# Substitutions in a nanobody designed against a MaoC-like protein

The target is a MaoC-like domain-containing protein from Planococcaceae.

Target sequence: MIELPTIIKNPIAPIDLVKYSGASGDFNEIHTVPAVAQSQGLSGIIVHGMFVMGWAAAAIEEWFPNQQLKSLSVRFQAVTHTETVLKITGTMLTENEGEVWIEDNQGNSKLKGAFVLKDSQK

Starting nanobody, numbered sequentially along the chain: QVQLVESGGGSVQAGGSLRLSCAASGSGIRVLLMGWYRQAPGKQRELVAAIISGGITDYADFVKGRFTISRDNAKNTVYLQMNSLKPEDTAVYYCKAILVSLSDDEEMSLYWGQGTQVTVSS

Modelled complex:
């Protein structure tokens, strides 16, 4: 089991979520309109699941720049609000298989995932 | 348990056409995004085209109307029609899929295909 270097991401601004909604096609107003998010019991707007998973995938590529990701499967543990600092950590379980986690700076889990790298040495 | 099956690559002369196909096999999933990326020797992998749940499409600028992405939702299959091919389009083309579980919408997965070679001769 090998621990991977921690990656810290800059906080996500609300404008980034508006841009991502356009790029992703996810126009659910819980991502862009605070009053809609609050009417659904959230304290404010939340980050798209695909956006958070994208950060996990990017971290894996940063850890292994000479290998290709075959798959990443994640489970969302909690919503992520804007202006949240996120820490991305991971471990390798085998030569090609590992786990990835995303937490806020208070240790609250946002995402847990398992990934597989392509075997580049057939 | 999900597999991406790519087909349709090959060699063609400049000005010719090819049609790529990628099918996501598996049960209990819903497709959020399918798309095509390409990687030429010595270059980074780059987006070519993607289609998102709801039918919204995204094309890289270099496509300039030459390529069209389409989807058959019943088969979880995406197609890339490539017309007016140029030698600079030569690359390995990779299918990407982002999926959610029908039984647990907090689970999301990302898969990459094995890649299919497209070669455009001048």
């Amino acid at each position: 089991m090998i621990e991977l270097p921690t990656i810290i991401k800059n906080p996500i601004a609300p404008i980034d979520l508006v841009k991502y909604s356009g790029a992703s096609g996810d126009f659910n107003e819980i991502h862009t309109v605070p009053a809609v998010a609050q009417s659904q019991g959230l304290s404010g707007i939340i980050v798209h699941g695909m956006f958070v998973m994208g950060w996990a995938a990017a971290a894996i590529e940063e850890w292994f720049p000479n290998q290709q990701l075959k798959s990443l499967s994640v489970r969302f543990q909690a919503v992520t609000h804007t202006e949240t600092v996120l820490k991305i950590t991971g471990t390798m379980l085998t030569e090609n298989e590992g786990e990835v986690w995303i937490e806020d700076n208070q240790g609250n889990s946002k995402l847990k995932g398992a990934f597989v790298l392509k075997d580049s040495q057939k | 348990q999900v597999q991406l099956v790519e087909s349709g690559g090959g060699s063609v002369q400049a000005g010719g056409s090819l049609r790529l196909s990628c099918a996501a096999s598996g049960s209990g999933i819903r497709v959020l995004l399918m798309g095509w990326y390409r990687q030429a020797p010595g270059k980074q992998r780059e987006l070519v085209a993607a289609i998102i749940s709801g039918g919204i499409t995204d094309y890289a600028d270099f496509v300039k109307g030459r390529f069209t992405i389409s989807r058959d939702n019943a088969k979880n299959t995406v197609y890339l029609q490539m017309n007016s091919l140029k030698p600079e389009d030569t690359a390995v083309y990779y299918c990407k899929a982002i999926l959610v579980s029908l039984s647990d919408d907090e689970e999301m997965s990302l898969y990459w295909g094995q890649g299919t070679q497209v070669t455009v001769s001048s």

All structures and binding outcomes here are computed predictions, not measurements.

## Trial 1: D58N

Asp58, in the binder's CDR2, has no stable contact with the target. D58N is predicted to be helpful, and the variant becomes the parent sequence. Asn58 makes no lasting contact either, so the contacts do not explain the gain.

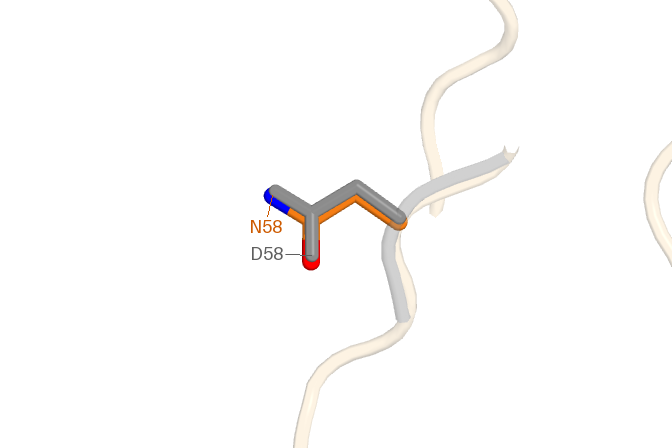
D58N, with no target residue near enough to draw; close-ups show old side chains in gray, new ones in orange and target residues in blue. Only one of the repeated predictions is pictured each time, with dashes for its possible hydrogen bonds; the discussion ignores those that don't recur across predictions.

## Trial 2: I98M

I98M alters a CDR3 isoleucine that rests against the target's helical Met50 and Met53. Predicted affinity decreases sharply, and Ile98 stays. The variant cannot be placed reliably on the target; a compact, branched side chain may suit this hydrophobic patch better than a longer, flexible one.

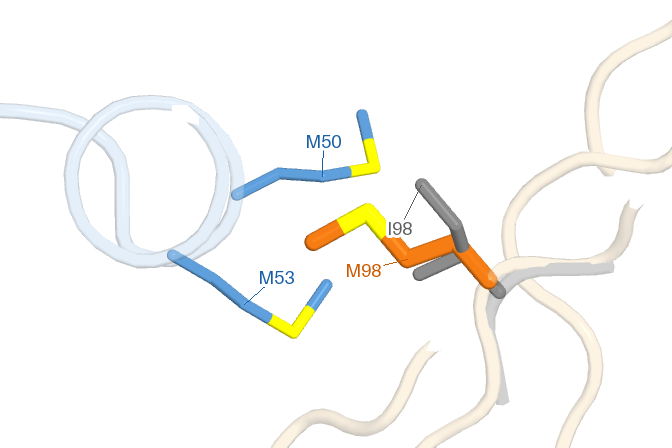
I98M overlaid on the parent pose, with target Met50 and Met53.

## Trial 3: E107P and S109T

In CDR3, Glu107 forms a salt bridge with target Arg75, while Ser109 lies against target Ser73 and hydrogen-bonds to it. Together, E107P and S109T underperform severely in silico and are discarded. No dependable binding arrangement emerges. Proline may distort the stretch of CDR3 that pairs with the target's strand, although threonine's extra methyl group could also be responsible.

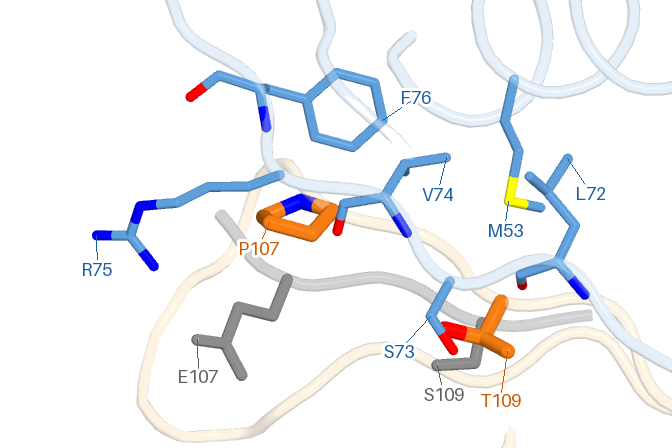
E107P and S109T overlaid on the parent pose, with target Met53 and Leu72 through Phe76.

## Trial 4: E106S and Y111N

These CDR3 substitutions replace Glu106, whose backbone hydrogen-bonds to that of target Phe76, and Tyr111, which leans on target Ser71. Predicted affinity is essentially unchanged, and the parent sequence stands.

Ser106 keeps the backbone bond and adds a hydrogen bond to target Arg75, against which binder Glu107 now packs. Asn111 only grazes target Lys70 and Ser71, and binder Ser109 loses its hydrogen bond to target Ser73. The gains and losses may cancel.

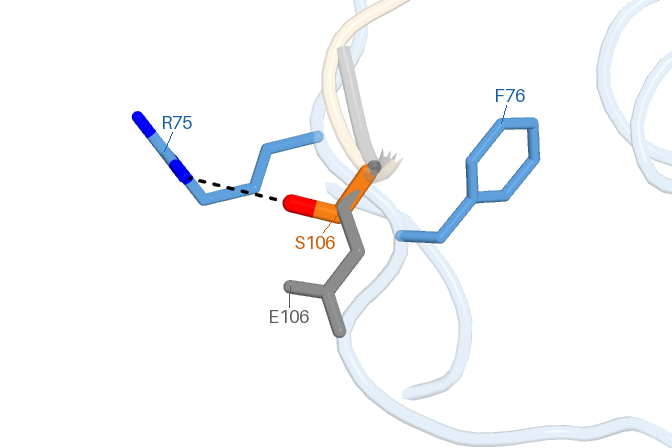
E106S beside target Arg75 and Phe76.

## Trial 5: E106L and M108W

Binder Glu106 pairs through its backbone with target Phe76. Binder Met108 does the same with target Val74, and its side chain sits among target Gly49, Met50, Met53 and Phe76. With E106L and M108W, the modelled interface improves, and both are carried forward.

Both backbone bonds persist, Trp108 occupies the same pocket, and binder Leu106 and Glu107 pack against target Arg75. Binder Ile98 and Leu110 lose contact with target Met53, and the hydrogen bond from binder Ser109 to target Ser73 disappears. The indole may fill the hydrophobic pocket more fully while leucine covers the arginine's aliphatic stem, but neither substitution is tested alone.

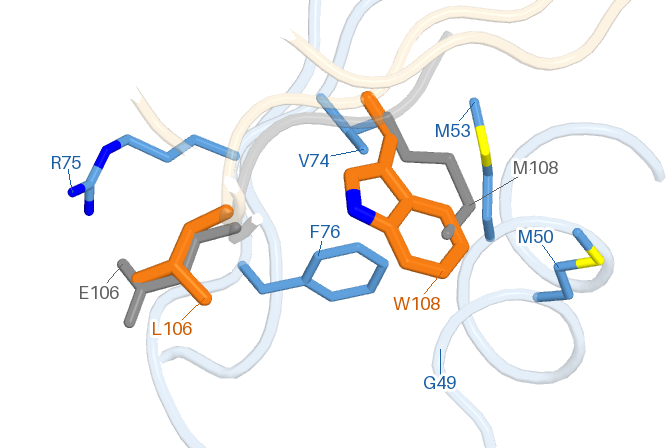
E106L and M108W among target Gly49, Met50, Met53 and Val74 through Phe76.

## Trial 6: L106I

Binder Leu106 lies along target Arg75 and shares a backbone hydrogen bond with target Phe76. The L106I variant is predicted to bind more weakly, so leucine remains. Isoleucine makes the same contacts, which leaves the loss unexplained; branching nearer the backbone may fit less comfortably.

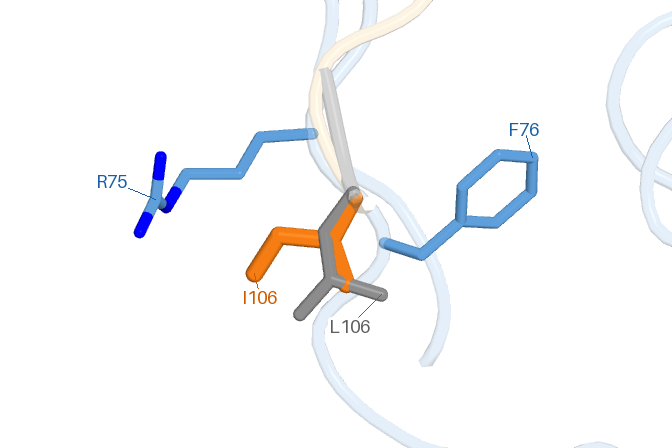
L106I beside target Arg75 and Phe76.

## Trial 7: L110Y

Leu110, in CDR3, forms a backbone hydrogen bond with target Leu72. L110Y is predicted to be very harmful and is dropped. The resulting complex is too uncertain to assign contacts. Tyrosine can make the same backbone bond, so its bulk or polar tip is the likelier problem.

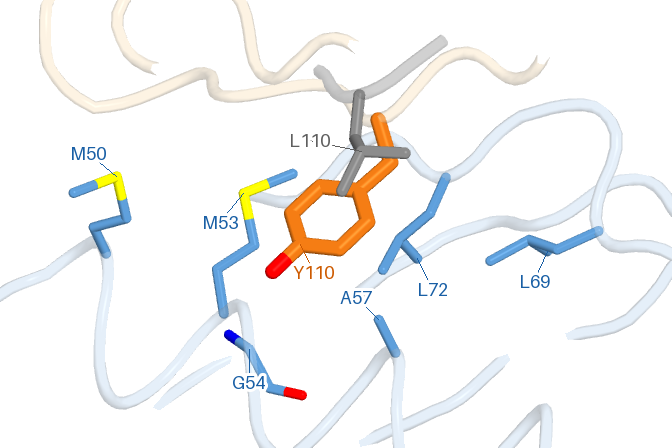
L110Y with target residues including Met53, Ala57, Leu69 and Leu72.

## Trial 8: L32F and L33I

In CDR1, Leu32 rests on target Met50, which neighbouring Leu33 only brushes. The variant carrying L32F and L33I underperforms in silico and is not kept. Both new side chains contact Met50, while binder Trp108 loses contact with target Gly49. Altered shapes around Met50 may disturb the packing, though neither substitution can be singled out.

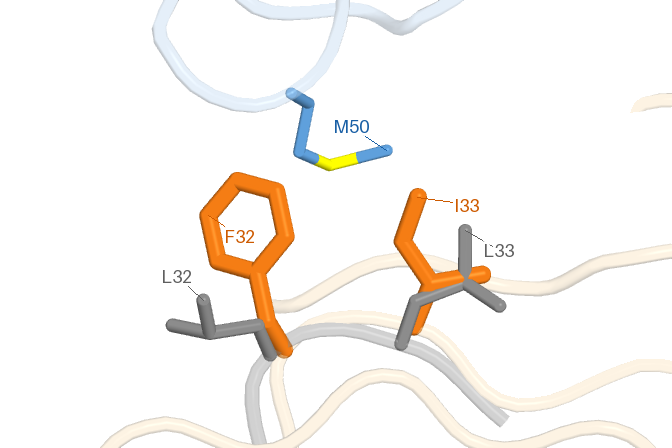
L32F and L33I around target Met50.

## Trial 9: L32A

L32A trims the CDR1 leucine that sits against target Met50. It is predicted to be harmless but offers no gain, and Leu32 stays. Ala32 scarcely reaches Met50, suggesting that a large side chain is unnecessary here. Binder Trp108 again separates from target Gly49, so that loss alone is unlikely to explain trial 8.

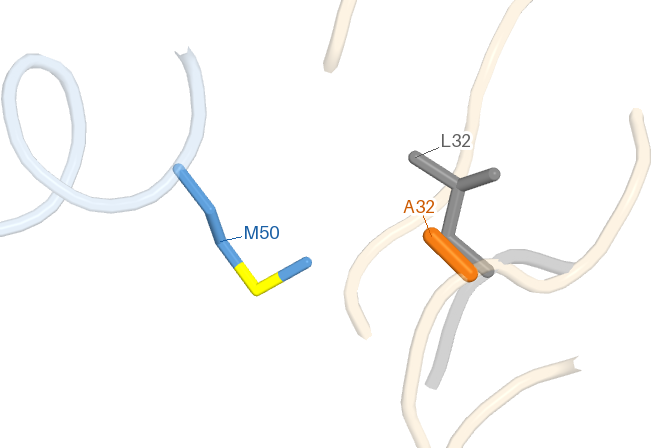
L32A beside target Met50.

## Trial 10: L106Y and L110R

Binder Leu106 and Leu110 make backbone hydrogen bonds with target Phe76 and Leu72, respectively, and Leu106 also touches target Arg75. With L106Y and L110R, the modelled interface deteriorates greatly, and both leucines are retained. No trustworthy pose is found. As with tyrosine, position 110 may reject a larger, more polar residue, but L106Y could contribute.

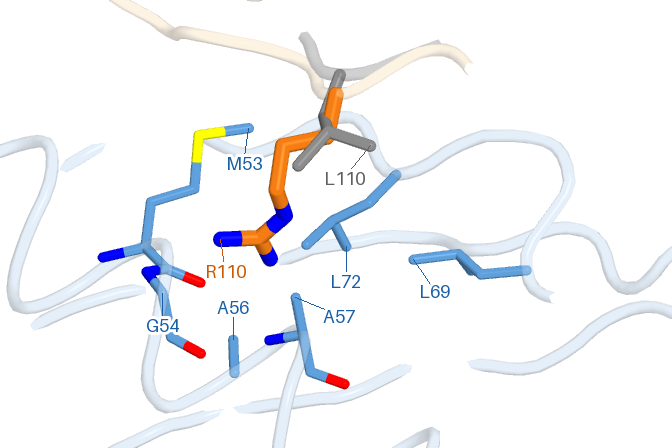
L110R overlaid on the parent pose, with target residues including Met53, Ala57, Leu69 and Leu72.

## Trial 11: E107D

E107D shortens the CDR3 glutamate that lies against target Arg75. Predicted affinity holds about level, leaving the parent sequence in place. Asp107 forms a salt bridge with Arg75, perhaps adding little because binder Asp104 already pairs with that charge.

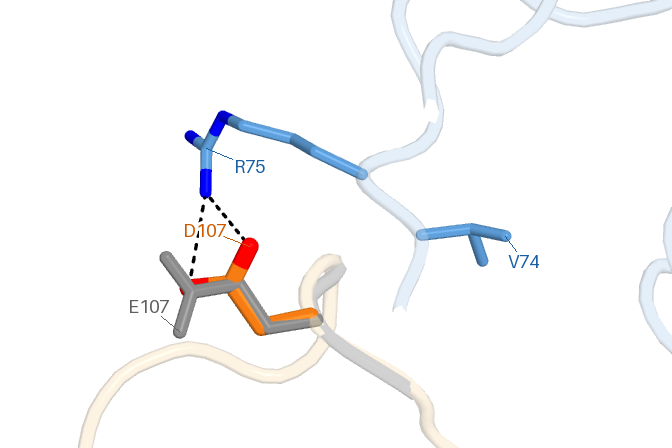
E107D beside target Val74 and Arg75.

## Trial 12: I52F and E107S

Ile52 in CDR2 contacts target Ser24, and Glu107 in CDR3 contacts target Arg75. Combining I52F and E107S gives a variant that outperforms the parent sequence in silico and replaces it.

Phe52 spans target Ser24 and Met50, and binder Leu33 now packs against Met50 too. Ser107 only skims target Val74 and Arg75. The gain could reflect fuller burial of Met50, removal of a redundant charge from an acidic loop, or both.

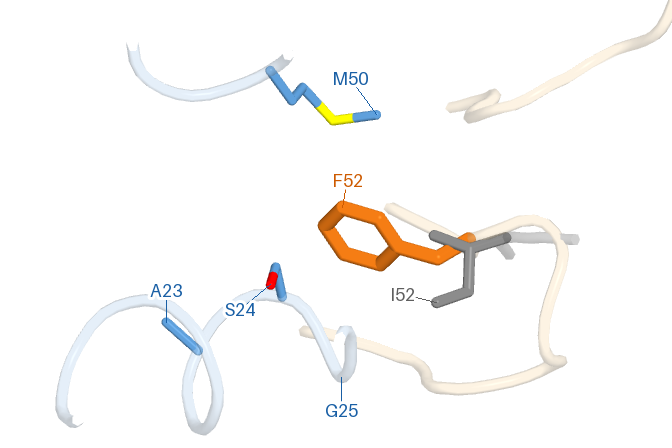
I52F with target Ala23, Ser24, Gly25 and Met50.

## Trial 13: F52I and D105P

F52I reverts the binder phenylalanine that touches target Ser24 and Met50, while D105P replaces a CDR3 aspartate with no persistent target contact. The pair is predicted to be harmless, without improving on the parent sequence, and is not adopted.

Ile52 makes only glancing contact with target Ser24 and Gly25, and Pro105 has no stable partner. Phe52 thus appears dispensable, and E107S may have mattered in trial 12, unless proline compensates for the missing ring.

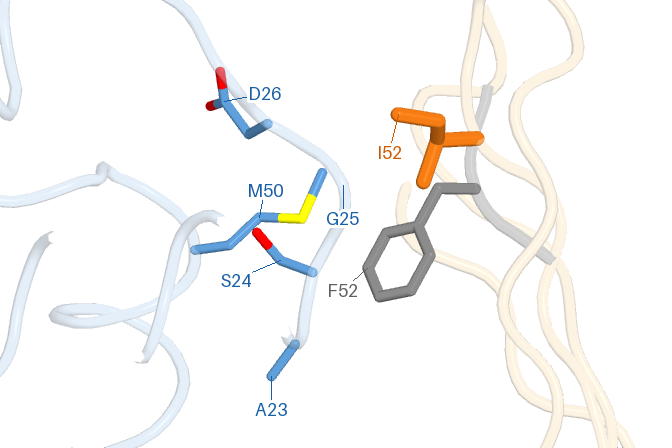
F52I with target Ala23 through Asp26 and Met50.

## Trial 14: D104K

Asp104, in CDR3, forms a salt bridge with target Arg75. Reversing its charge through D104K decreases predicted affinity steeply, so aspartate stays. The variant has no reliable placement, plausibly because lysine both removes the bridge and repels the arginine.

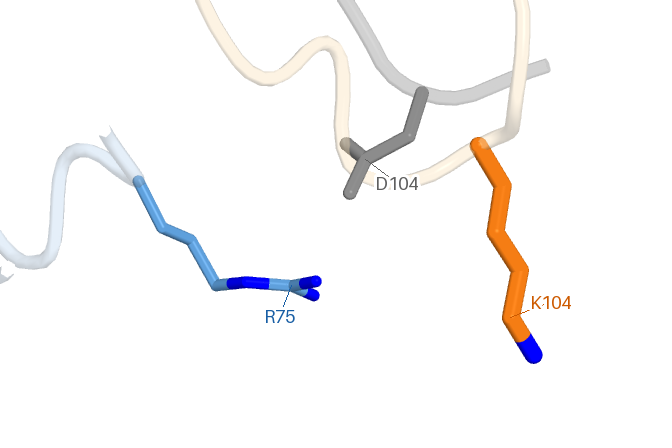
D104K beside target Arg75.

## Trial 15: D104L

D104L replaces the same binder aspartate, the partner of target Arg75, with an uncharged residue. This variant is predicted to bind far more weakly and is rejected. Its pose is also uncertain. Because leucine brings no charge repulsion, loss of the aspartate and its salt bridge is the simplest explanation for both results at this position.

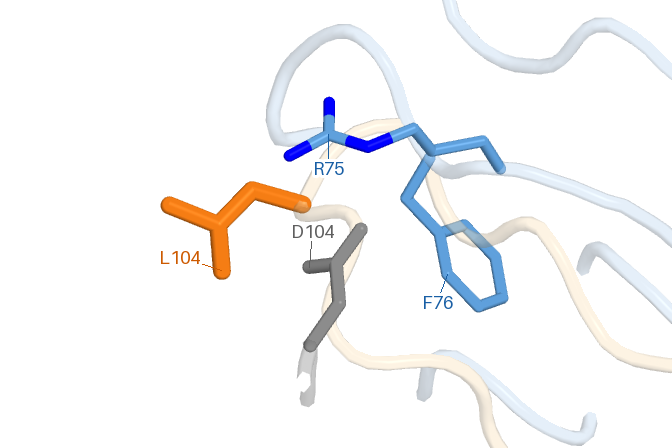
D104L overlaid on the parent pose, with target Arg75 and Phe76.

## Final design and target preferences

The best design comes from trial 12 and carries I52F, D58N, E106L, E107S and M108W. It is predicted to bind far more tightly than the starting nanobody, with a confidently modelled interface.

Final sequence: QVQLVESGGGSVQAGGSLRLSCAASGSGIRVLLMGWYRQAPGKQRELVAAIFSGGITNYADFVKGRFTISRDNAKNTVYLQMNSLKPEDTAVYYCKAILVSLSDDLSWSLYWGQGTQVTVSS

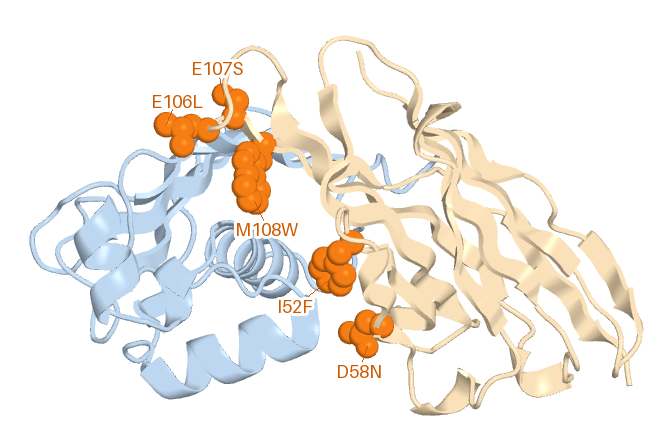
The final complex, with the target in pale blue, the binder in pale orange and substituted side chains as orange spheres.

The predictions favor a binder that runs alongside the target's strand, with backbone hydrogen bonds from positions 106, 108, 110 and 112 to target Phe76, Val74, Leu72 and Lys70, respectively. Framework Gln39, Arg45 and Tyr94 add hydrogen bonds to target Gln68, although their importance is untested.

Around target Arg75, the favored binder residues are aspartate at 104 and leucine rather than isoleucine at 106; position 107 needs no charge. The target patch around Met50 and Met53 suits hydrophobic partners: Ile98, and Trp108 as introduced together with Leu106. Binder Phe52 and Leu32 also cover Met50 but appear less essential. Asparagine is preferred to aspartate at binder position 58, despite lacking a stable contact.

The predictions argue most strongly against replacing binder Asp104 with a positive or hydrophobic residue, placing methionine at 98, or putting a larger, more polar side chain at 110. The pair E107P and S109T is also strongly disfavored, and the pair L32F and L33I less severely so.